# Refining a minibinder against thiamine diphosphokinase

The target is thiamine diphosphokinase from Chloroflexota: MLIHPPPAEEGVSLRAVIFANGVFNPSPLTNHWLAGSNLYIAADGGLRLCQQFNLLPDILIGDFDSLSEQEVQQMLAQGVQVRRYPARKDETDLELALQAASEQAVDEIVILGGLGARWDQTLANLLLPAHRRFRHIPVVLVDGVHEIYMLNAPPTCKRFLQGREGDTLSLIPIGGDVRGVLLSGVEYPLNNENLVFGATRGLSNVFLEQTVPLEIQEGSLLVVVLHTSNSIPGGVP

The starting design is a minibinder of 81 residues: SEMEIFKRMKIAKRKFAALVKKHGISKEHPLVKRYFEIQDQNYKVGTNDALSEKEFEEELEKVAQDFEQALKNLEEYIASR

The predicted pose of the binder on its target:
Amino acid sequence: MLIHPPPAEEGVSLRAVIFANGVFNPSPLTNHWLAGSNLYIAADGGLRLCQQFNLLPDILIGDFDSLSEQEVQQMLAQGVQVRRYPARKDETDLELALQAASEQAVDEIVILGGLGARWDQTLANLLLPAHRRFRHIPVVLVDGVHEIYMLNAPPTCKRFLQGREGDTLSLIPIGGDVRGVLLSGVEYPLNNENLVFGATRGLSNVFLEQTVPLEIQEGSLLVVVLHTSNSIPGGVP
Amino acid sequence: SEMEIFKRMKIAKRKFAALVKKHGISKEHPLVKRYFEIQDQNYKVGTNDALSEKEFEEELEKVAQDFEQALKNLEEYIASR
Repeated sequence: MLIHPPPAEEGVSLRAVIFANGVFNPSPLTNHWLAGSNLYIAADGGLRLCQQFNLLPDILIGDFDSLSEQEVQQMLAQGVQVRRYPARKDETDLELALQAASEQAVDEIVILGGLGARWDQTLANLLLPAHRRFRHIPVVLVDGVHEIYMLNAPPTCKRFLQGREGDTLSLIPIGGDVRGVLLSGVEYPLNNENLVFGATRGLSNVFLEQTVPLEIQEGSLLVVVLHTSNSIPGGVP
Repeated sequence: SEMEIFKRMKIAKRKFAALVKKHGISKEHPLVKRYFEIQDQNYKVGTNDALSEKEFEEELEKVAQDFEQALKNLEEYIASR
């Protein structure tokens, strides 16, 4: 049943939360992203992560090579929309989940369990939001105290990053140079500057305010926020 | 712009889904089947890596218009019964 959730038209955001089949480290940040009313999509073995949060997915999608037939049938019996694909499909399960989320006309997508597995899979997962079929939707990948955003331009892309003084912010160009970077409220601000693909200039910046405005004019930029203020209090001897 | 086209699609899709739910319209109804045909076409446009950026925007505009027409047709059907 491919029924869209009821739309939130006047200023009410609709979020899809995708549970992927990778390793996931919960934190207080997880509670933030799961708060409210969300559309839940489980990608293959990500069903188990969804169940860890006592959530029933709206959509279960993939080839189900990580699930027993009994697990799939149990989801069907509970009213879950099951979308089974051949094991030799061209798309990854996360890619199928992103497609399903985009079809639901959501305002943003959060991916849990998309990091922390094999590096080849993690890299592919980080790049998917730059694909032109997804680049119009805000996507964040979350693991532990990390939030990873993809900004895509053109058109000019603006974000207001939330954090605390001392949190780490890294900017990583993907696929080419990123032009017209405006970044303020951080230790090393950028004023209409370019970040070169493959260079390390944008790494390990520091939040000086709770809200950090970031804007880019052209390119694809991975933005890694590490909430270090929630990690270890005090210094190291 | 590409962003405006996607915004139009989002609005049309949400309104369509809301009307289908509100009026209990079957997923087997020809108007709903047409909607899913348009969704399949949207997928084909999105995954066609041979399209230039200009061609992609042109094809995306056609898909947005089809979603908007599907919404109009559904609204007319609901009003007529």

The site consists mostly of target loops. Binder helix 1 lies along target Ala105, Asp107 and His136 and reaches the target's N-terminal segment. Helix 2 meets target Glu91, Gln99 and Glu103, while the following loop and helix 3 sit against target Arg132 and Arg135.

All structures and binding outcomes here are computed predictions, not laboratory measurements. Every replacement is in the binder, and each mutant is built on the running best, initially the starting design, and compared with it.

## Mutant 1

Binder Glu2 forms a salt bridge with target Arg135, and binder Ala18 grazes target Pro7. Binder Arg14 pairs with target Asp107, rests on target Leu14 and Ala105, and hydrogen-bonds to that alanine's backbone. Is the mutant with Glu2→Lys, Arg14→Trp and Ala18→Val predicted to bind better?

No, it is predicted to be far worse, with no reliable bound structure. Removing two salt bridges is a plausible cause, though the replacements cannot be judged separately.

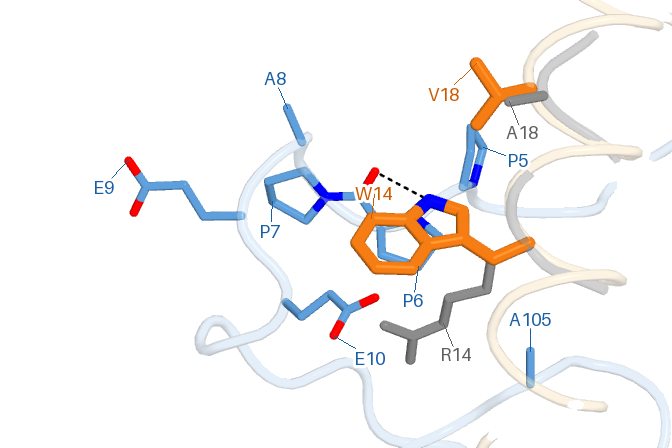
Arg14→Trp and Ala18→Val near target Pro7, Ala8 and Ala105, with old side chains gray, new ones orange and target residues blue. Dashes in these pictures mark polar contacts in a single prediction; the text follows the consensus of the predictions, so the two can differ.

## Mutant 2

Binder Lys27 brushes target Met1, binder Tyr43 hydrogen-bonds to target Glu91 and leans on target Gln99, and binder Glu53 bridges target Arg132 and Arg135. Would Lys27→Leu, Tyr43→Leu and Glu53→Asp give a better binder?

No, the prediction is a worse one. Leucine 27 skims target Leu2, leucine 43 keeps only target Gln99, and the shorter aspartate reaches only target Arg132. The two missing polar links probably contribute.

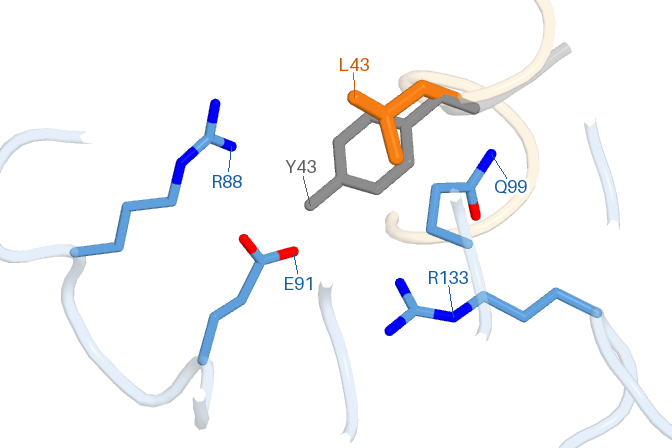
Tyr43→Leu beside target Glu91, Gln99 and Arg133.

## Mutant 3

Binder Lys10 lies on target Ala105 and pairs with target Asp107. Binder Ala17 sits against target His4, and binder Tyr35 just reaches target Glu103. Do Lys10→Arg, Ala17→Ser and Tyr35→Arg favor binding or disfavor it?

They are predicted to disfavor it. Both arginines preserve the earlier contacts, while the serine has no lasting partner. Lost packing on target His4 may matter, but that change is not isolated.

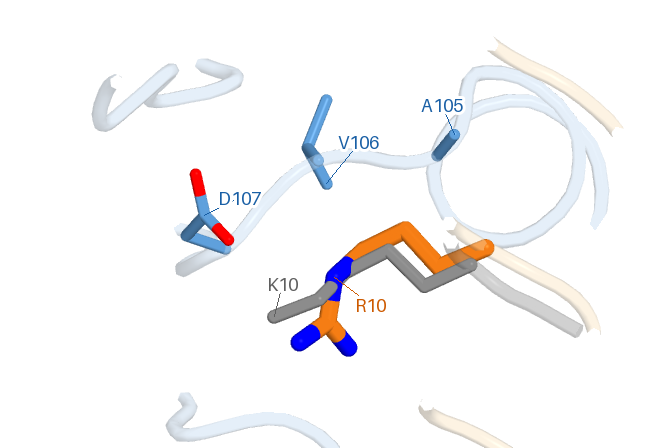
Lys10→Arg with target Ala105, Val106 and Asp107.

## Mutant 4

Binder Thr47, at the end of helix 2, rests against target Arg133. Is Thr47→Asp an upgrade or a downgrade?

It is a predicted downgrade. The aspartate hardly meets the arginine and forms no salt bridge. Opposite charge apparently fails to make up for the fit of threonine's branched side chain.

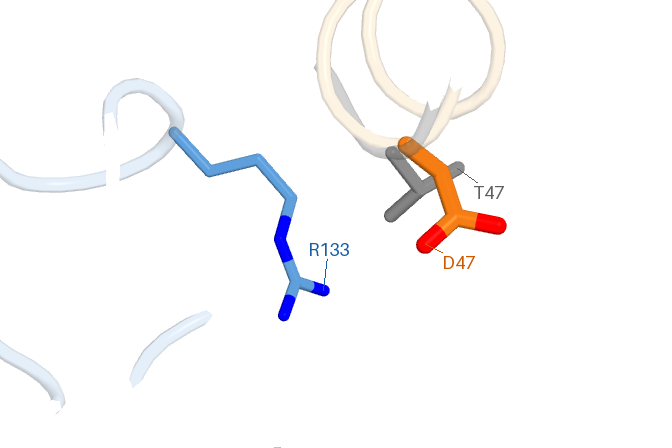
Thr47→Asp beside target Arg133.

## Mutant 5

Binder Phe6 lies against target His136 and binder Ala17 against target His4, while binder Phe36 has no consistent target contact. Are Phe6→Leu, Ala17→Gly and Phe36→Ala a gain, a loss or a wash?

They are a large predicted loss, leaving no dependable complex to inspect. Removing two aromatic rings and putting flexible glycine in a helix could undermine both the interface and the binder's fold.

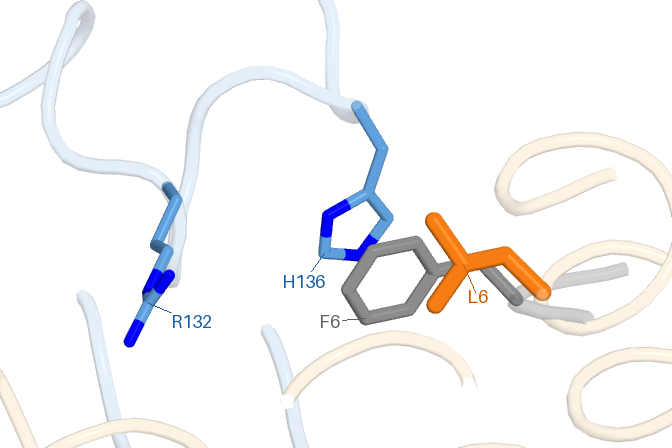
Phe6→Leu near target Arg132 and His136.

## Mutant 6

Binder Met3 touches target His136 and Pro155, binder Ala18 grazes target Pro7, and the backbone of binder Asn48 hydrogen-bonds to target Arg132. Are Met3→Asn, Ala18→Phe and Asn48→Tyr predicted to improve binding?

No, predicted binding is far worse. The phenylalanine meets target Ala8 and the tyrosine keeps the backbone bond, but the new asparagine retains only target Pro155. Binder Thr47 also leaves target Arg133, so the packing lost may outweigh the packing gained.

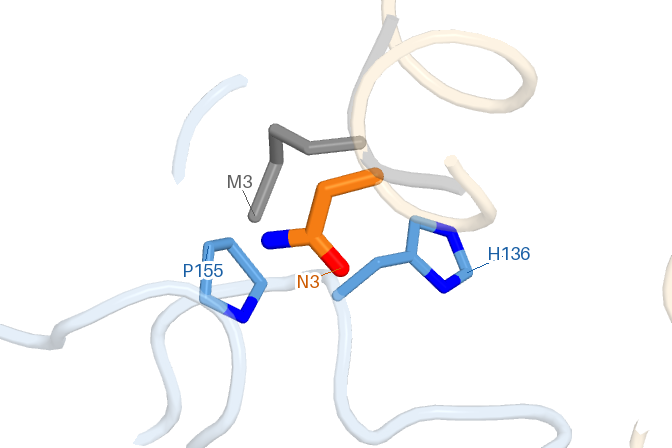
Met3→Asn with target His136 and Pro155.

## Mutant 7

Binder Phe6 contacts target His136, binder Ala17 meets target His4, and binder Tyr43 engages target Glu91 and Gln99. Would Phe6→Leu, Ala17→Glu and Tyr43→Pro make a better binder?

No, the result is predicted to be much worse, and its placement is uncertain. Proline cannot supply tyrosine's hydrogen bond and tends to break helices, making it a likely contributor.

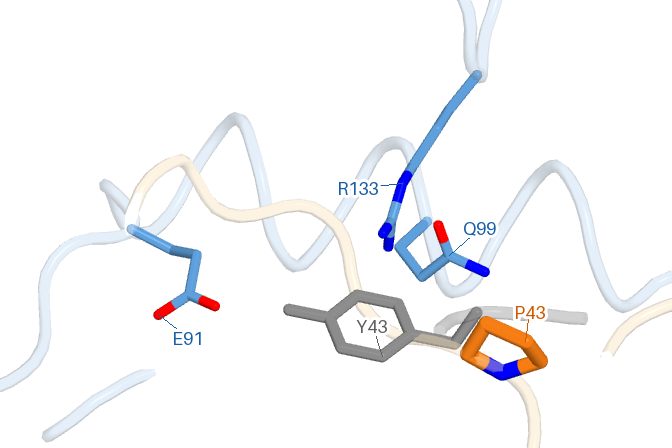
Tyr43→Pro near target Glu91, Gln99 and Arg133.

## Mutant 8

In helix 1, binder Lys10 lies across target Ala105 and forms a salt bridge with target Asp107. Does Lys10→Glu favor binding or disfavor it?

It disfavors predicted binding. Glutamate still touches the alanine, but the salt bridge disappears. Because the packing survives, charge is the likely explanation: one acid now sits near another.

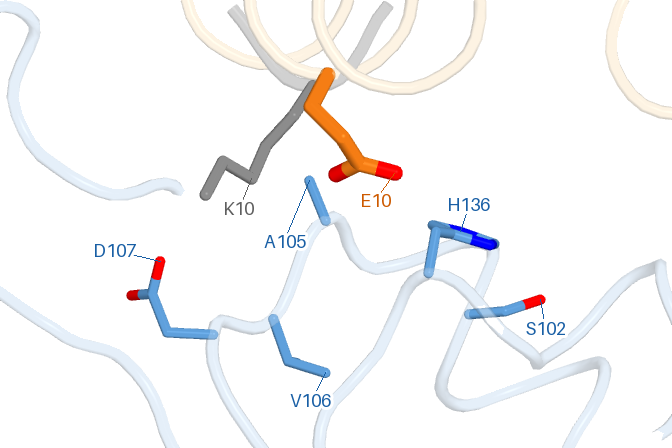
Lys10→Glu with target Ala105, Val106 and Asp107.

## Mutant 9

Binder Phe6, Lys13 and Phe56 rest on target His136, Ala105 and Arg132, respectively. Is combining Phe6→Tyr, Lys13→His and Phe56→Asp an upgrade or a downgrade?

It is a steep predicted downgrade, without a trustworthy bound arrangement. Trading the helix 3 ring for a small acid is the most drastic chemical change, but any of the three could contribute.

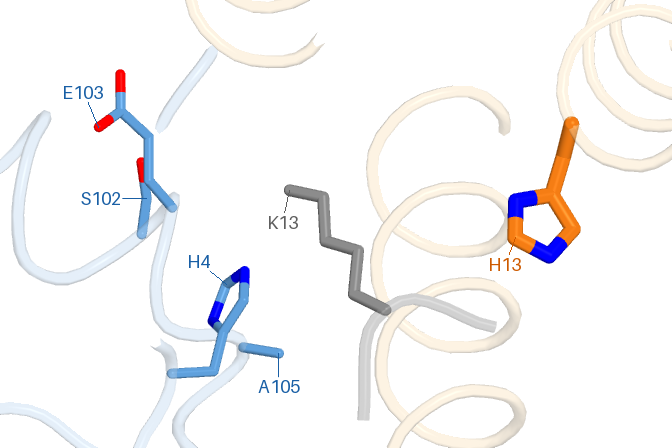
Lys13→His, overlaid on the earlier design's pose, near target Ser102, Glu103 and Ala105.

## Mutant 10

Binder Asn48, in the loop after helix 2, hydrogen-bonds through its backbone to target Arg132. Is Asn48→Asp a gain, a loss or a wash?

It is a predicted wash and is not kept. The bond persists, and binder Lys21 picks up contact with target Pro5. A backbone interaction can presumably tolerate a different side chain of similar size.

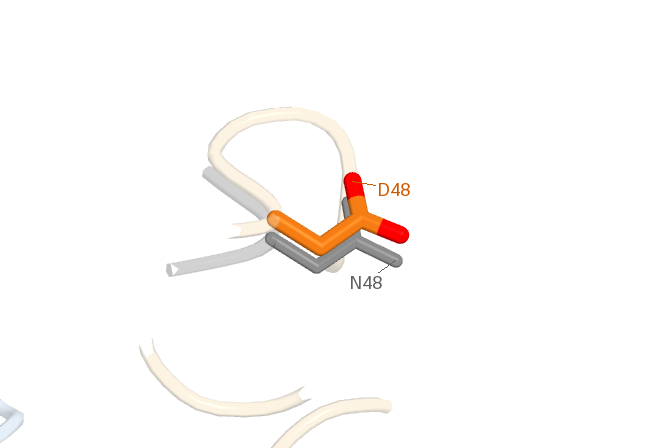
Asn48→Asp, with no target residue near enough to draw.

## Mutant 11

Binder Ala18, in helix 1, makes only glancing contact with target Pro7. Is the Ala18→Arg mutant predicted to be the better binder?

No, it is predicted to be comparable, so alanine stays. Arginine hydrogen-bonds to the backbone of target Ala8, but the cost of restraining a long, well-hydrated side chain may cancel the benefit.

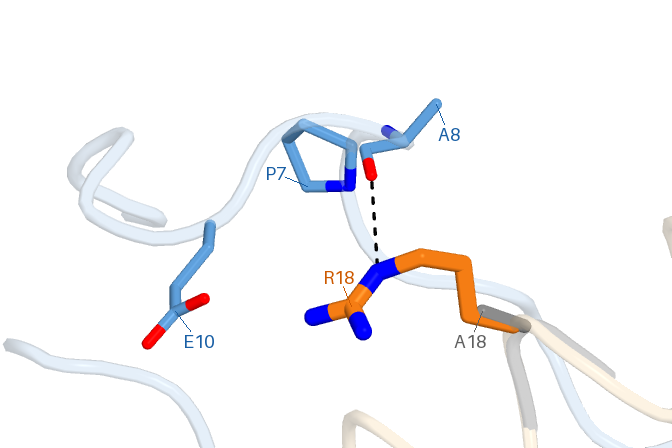
Ala18→Arg beside target Pro7, Ala8 and Glu10.

## Mutant 12

In helix 3, binder Phe56 lies against target Arg132. Would Phe56→Leu give a better binder?

No, it gives a far worse predicted binder that cannot be placed with confidence. Hydrophobicity alone seems insufficient. The flat ring may offer the arginine a cation–π interaction, or support the binder's own packing in a way leucine cannot.

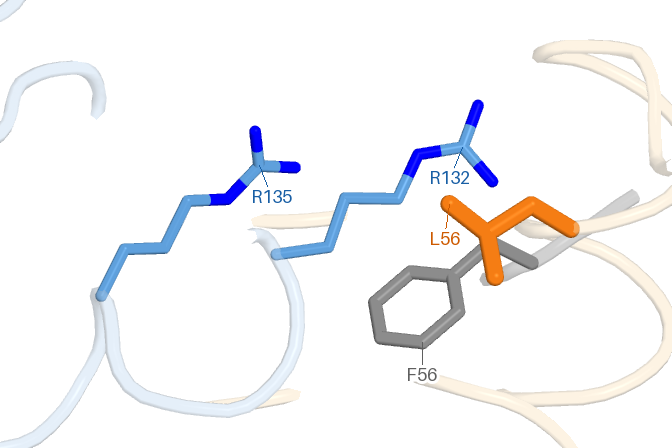
Phe56→Leu with target Arg132 and Arg135.

## Mutant 13

Binder Tyr43, in helix 2, hydrogen-bonds to target Glu91 and rests on target Gln99. Does Tyr43→Phe favor binding or disfavor it?

It strongly disfavors predicted binding. The ring now touches target Tyr85, Leu96, Gln99 and Glu103, and binder Asp49 hydrogen-bonds to target His131. However, the bond to target Glu91 is gone, and binder Thr47 loses target Arg133. The hydroxyl, also absent with leucine, probably positions this helix in a way extra contacts cannot replace.

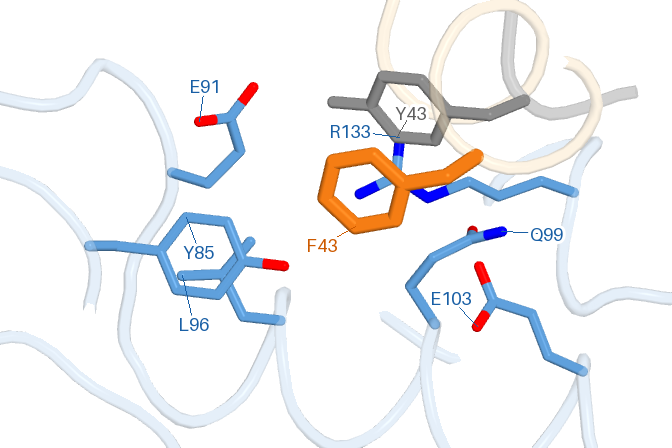
Tyr43→Phe among target Tyr85, Glu91, Leu96, Gln99 and Glu103.

## Mutant 14

Binder Phe6 meets target His136, binder Lys13 touches target Ala105, and binder Arg14 holds target Leu14, Ala105 and Asp107. Are Phe6→Glu, Lys13→Arg and Arg14→Met an upgrade or a downgrade?

They are a severe predicted downgrade, and no convincing complex emerges. Methionine cannot reproduce arginine's salt bridge and glutamate has no ring, so helix 1 plausibly loses two footholds.

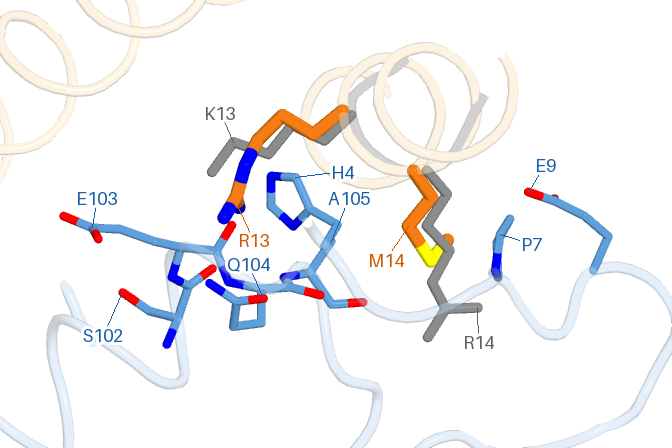
Arg14→Met and Lys13→Arg, overlaid on the earlier design's pose, near target Pro7, Ser102 and Ala105.

## Mutant 15

Binder Phe6, early in helix 1, rests against target His136. Is Phe6→His a gain, a loss or a wash?

It is a predicted gain and becomes the running best. Histidine keeps the packing and adds a hydrogen bond to target His136, although binder Asn48 loses its bond to target Arg132. A ring with polar nitrogens seems to suit a partner of the same kind.

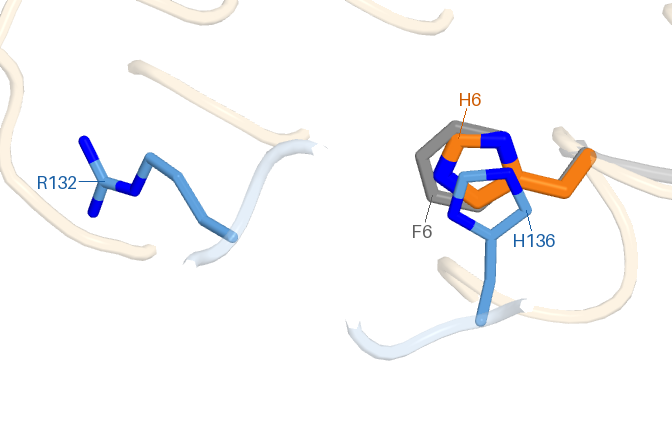
Phe6→His with target Arg132 and His136.

## Mutant 16

With binder His6 in place, binder Arg14 contacts target Pro7, Leu14, Ala105 and Asp107. Binder Phe16 has no stable target partner, and binder Phe56 meets target Arg132. Are Arg14→His, Phe16→Leu and Phe56→Val predicted to improve binding?

No, predicted binding is far worse, and the docking is unreliable. Short, mostly neutral histidine is probably a poor partner for target Asp107, and valine removes the same ring that was lost in mutant 12.

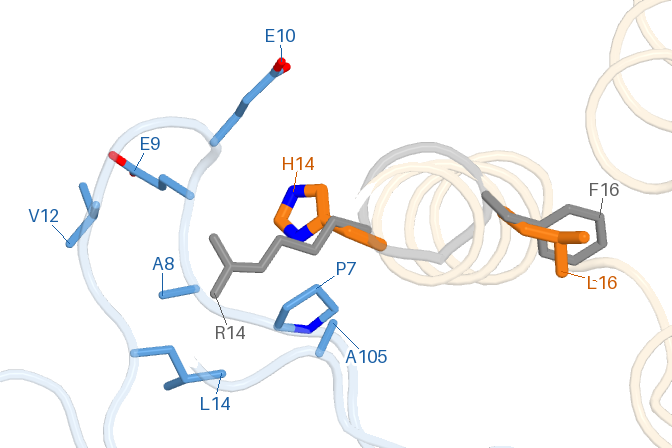
Arg14→His and Phe16→Leu near target Pro7, Leu14 and Ala105.

## Mutant 17

Binder Ala17 now sits against target Pro7, while binder Val20 and Tyr35 make no sustained target contact. Would Ala17→Leu, Val20→Ile and Tyr35→Asn give a better binder?

No, a worse binder is predicted. None of the new side chains holds on to the target, and binder Arg14 loses target Leu14. Leucine may be too bulky for alanine's spot, though the contacts do not settle the cause.

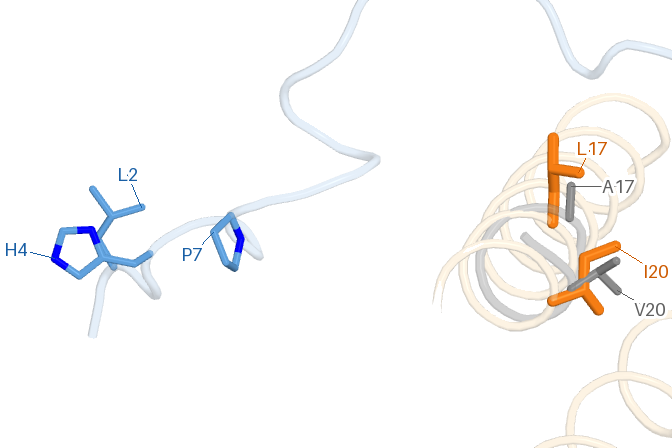
Ala17→Leu and Val20→Ile near target Leu2, His4 and Pro7.

## Mutant 18

Binder Lys21, Gln39 and Thr47 lie against target Pro6, Glu103 and Arg133, respectively. Do Lys21→Tyr, Gln39→Leu and Thr47→Asp favor binding or disfavor it?

They are predicted to favor it, and all three are kept. The tyrosine lies along target Ile3, His4 and Pro5 and hydrogen-bonds to the isoleucine's backbone. The leucine retains target Glu103, while the aspartate only brushes target Arg133. Binder Lys13 gains a hydrogen bond to the backbone of target Ser102, and binder Tyr43 reaches target Arg133, but binder Arg14 stops packing against target Leu14 and Ala105.

The new tyrosine is a plausible source of the gain, particularly as Thr47→Asp alone is unfavorable in mutant 4, but no mutant isolates it.

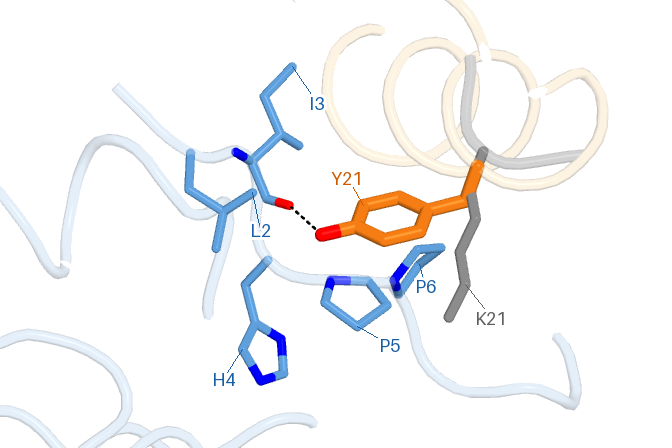
Lys21→Tyr along target Ile3, His4, Pro5 and Pro6.

## What the target wants

The overall best carries Phe6→His, Lys21→Tyr, Gln39→Leu and Thr47→Asp, and is predicted to bind far better than the starting design, with a confidently modelled interface.

Its sequence is: SEMEIHKRMKIAKRKFAALVYKHGISKEHPLVKRYFEILDQNYKVGDNDALSEKEFEEELEKVAQDFEQALKNLEEYIASR

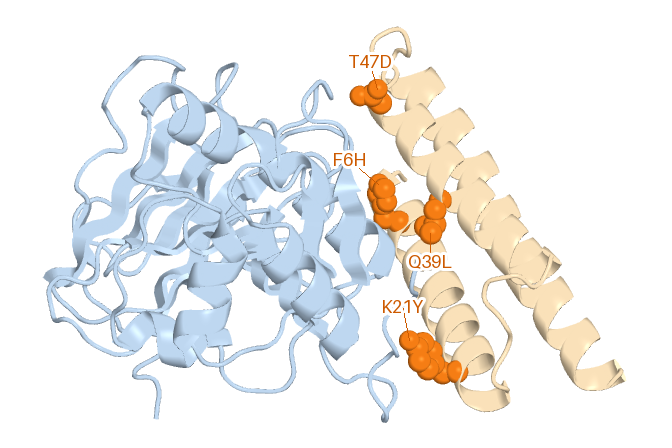
The final complex, with the target pale blue, the binder pale orange and side chains that differ from the start as orange spheres.

Along binder helix 1, the predictions favor a hydrogen-bonding ring, histidine, at position 6 against target His136, and a positive charge at position 10 for target Asp107. With evidence only from combined replacements, they also support binder Met3 against target His136 and Pro155, binder Arg14 beside target Asp107, a small alanine at 17, and tyrosine at 21 along the target's N-terminal segment.

Beyond that helix, they favor binder Tyr43, with its hydroxyl for target Glu91, and binder Phe56, with its ring against target Arg132. Binder Glu53 appears useful for spanning target Arg132 and Arg135. Binder position 18 tolerates arginine and position 48 tolerates aspartate, without predicted benefit.

The predictions argue against an acid at binder position 10, aspartate at 47 on its own, and even mild-looking replacements that remove the hydroxyl at 43 or the ring at 56.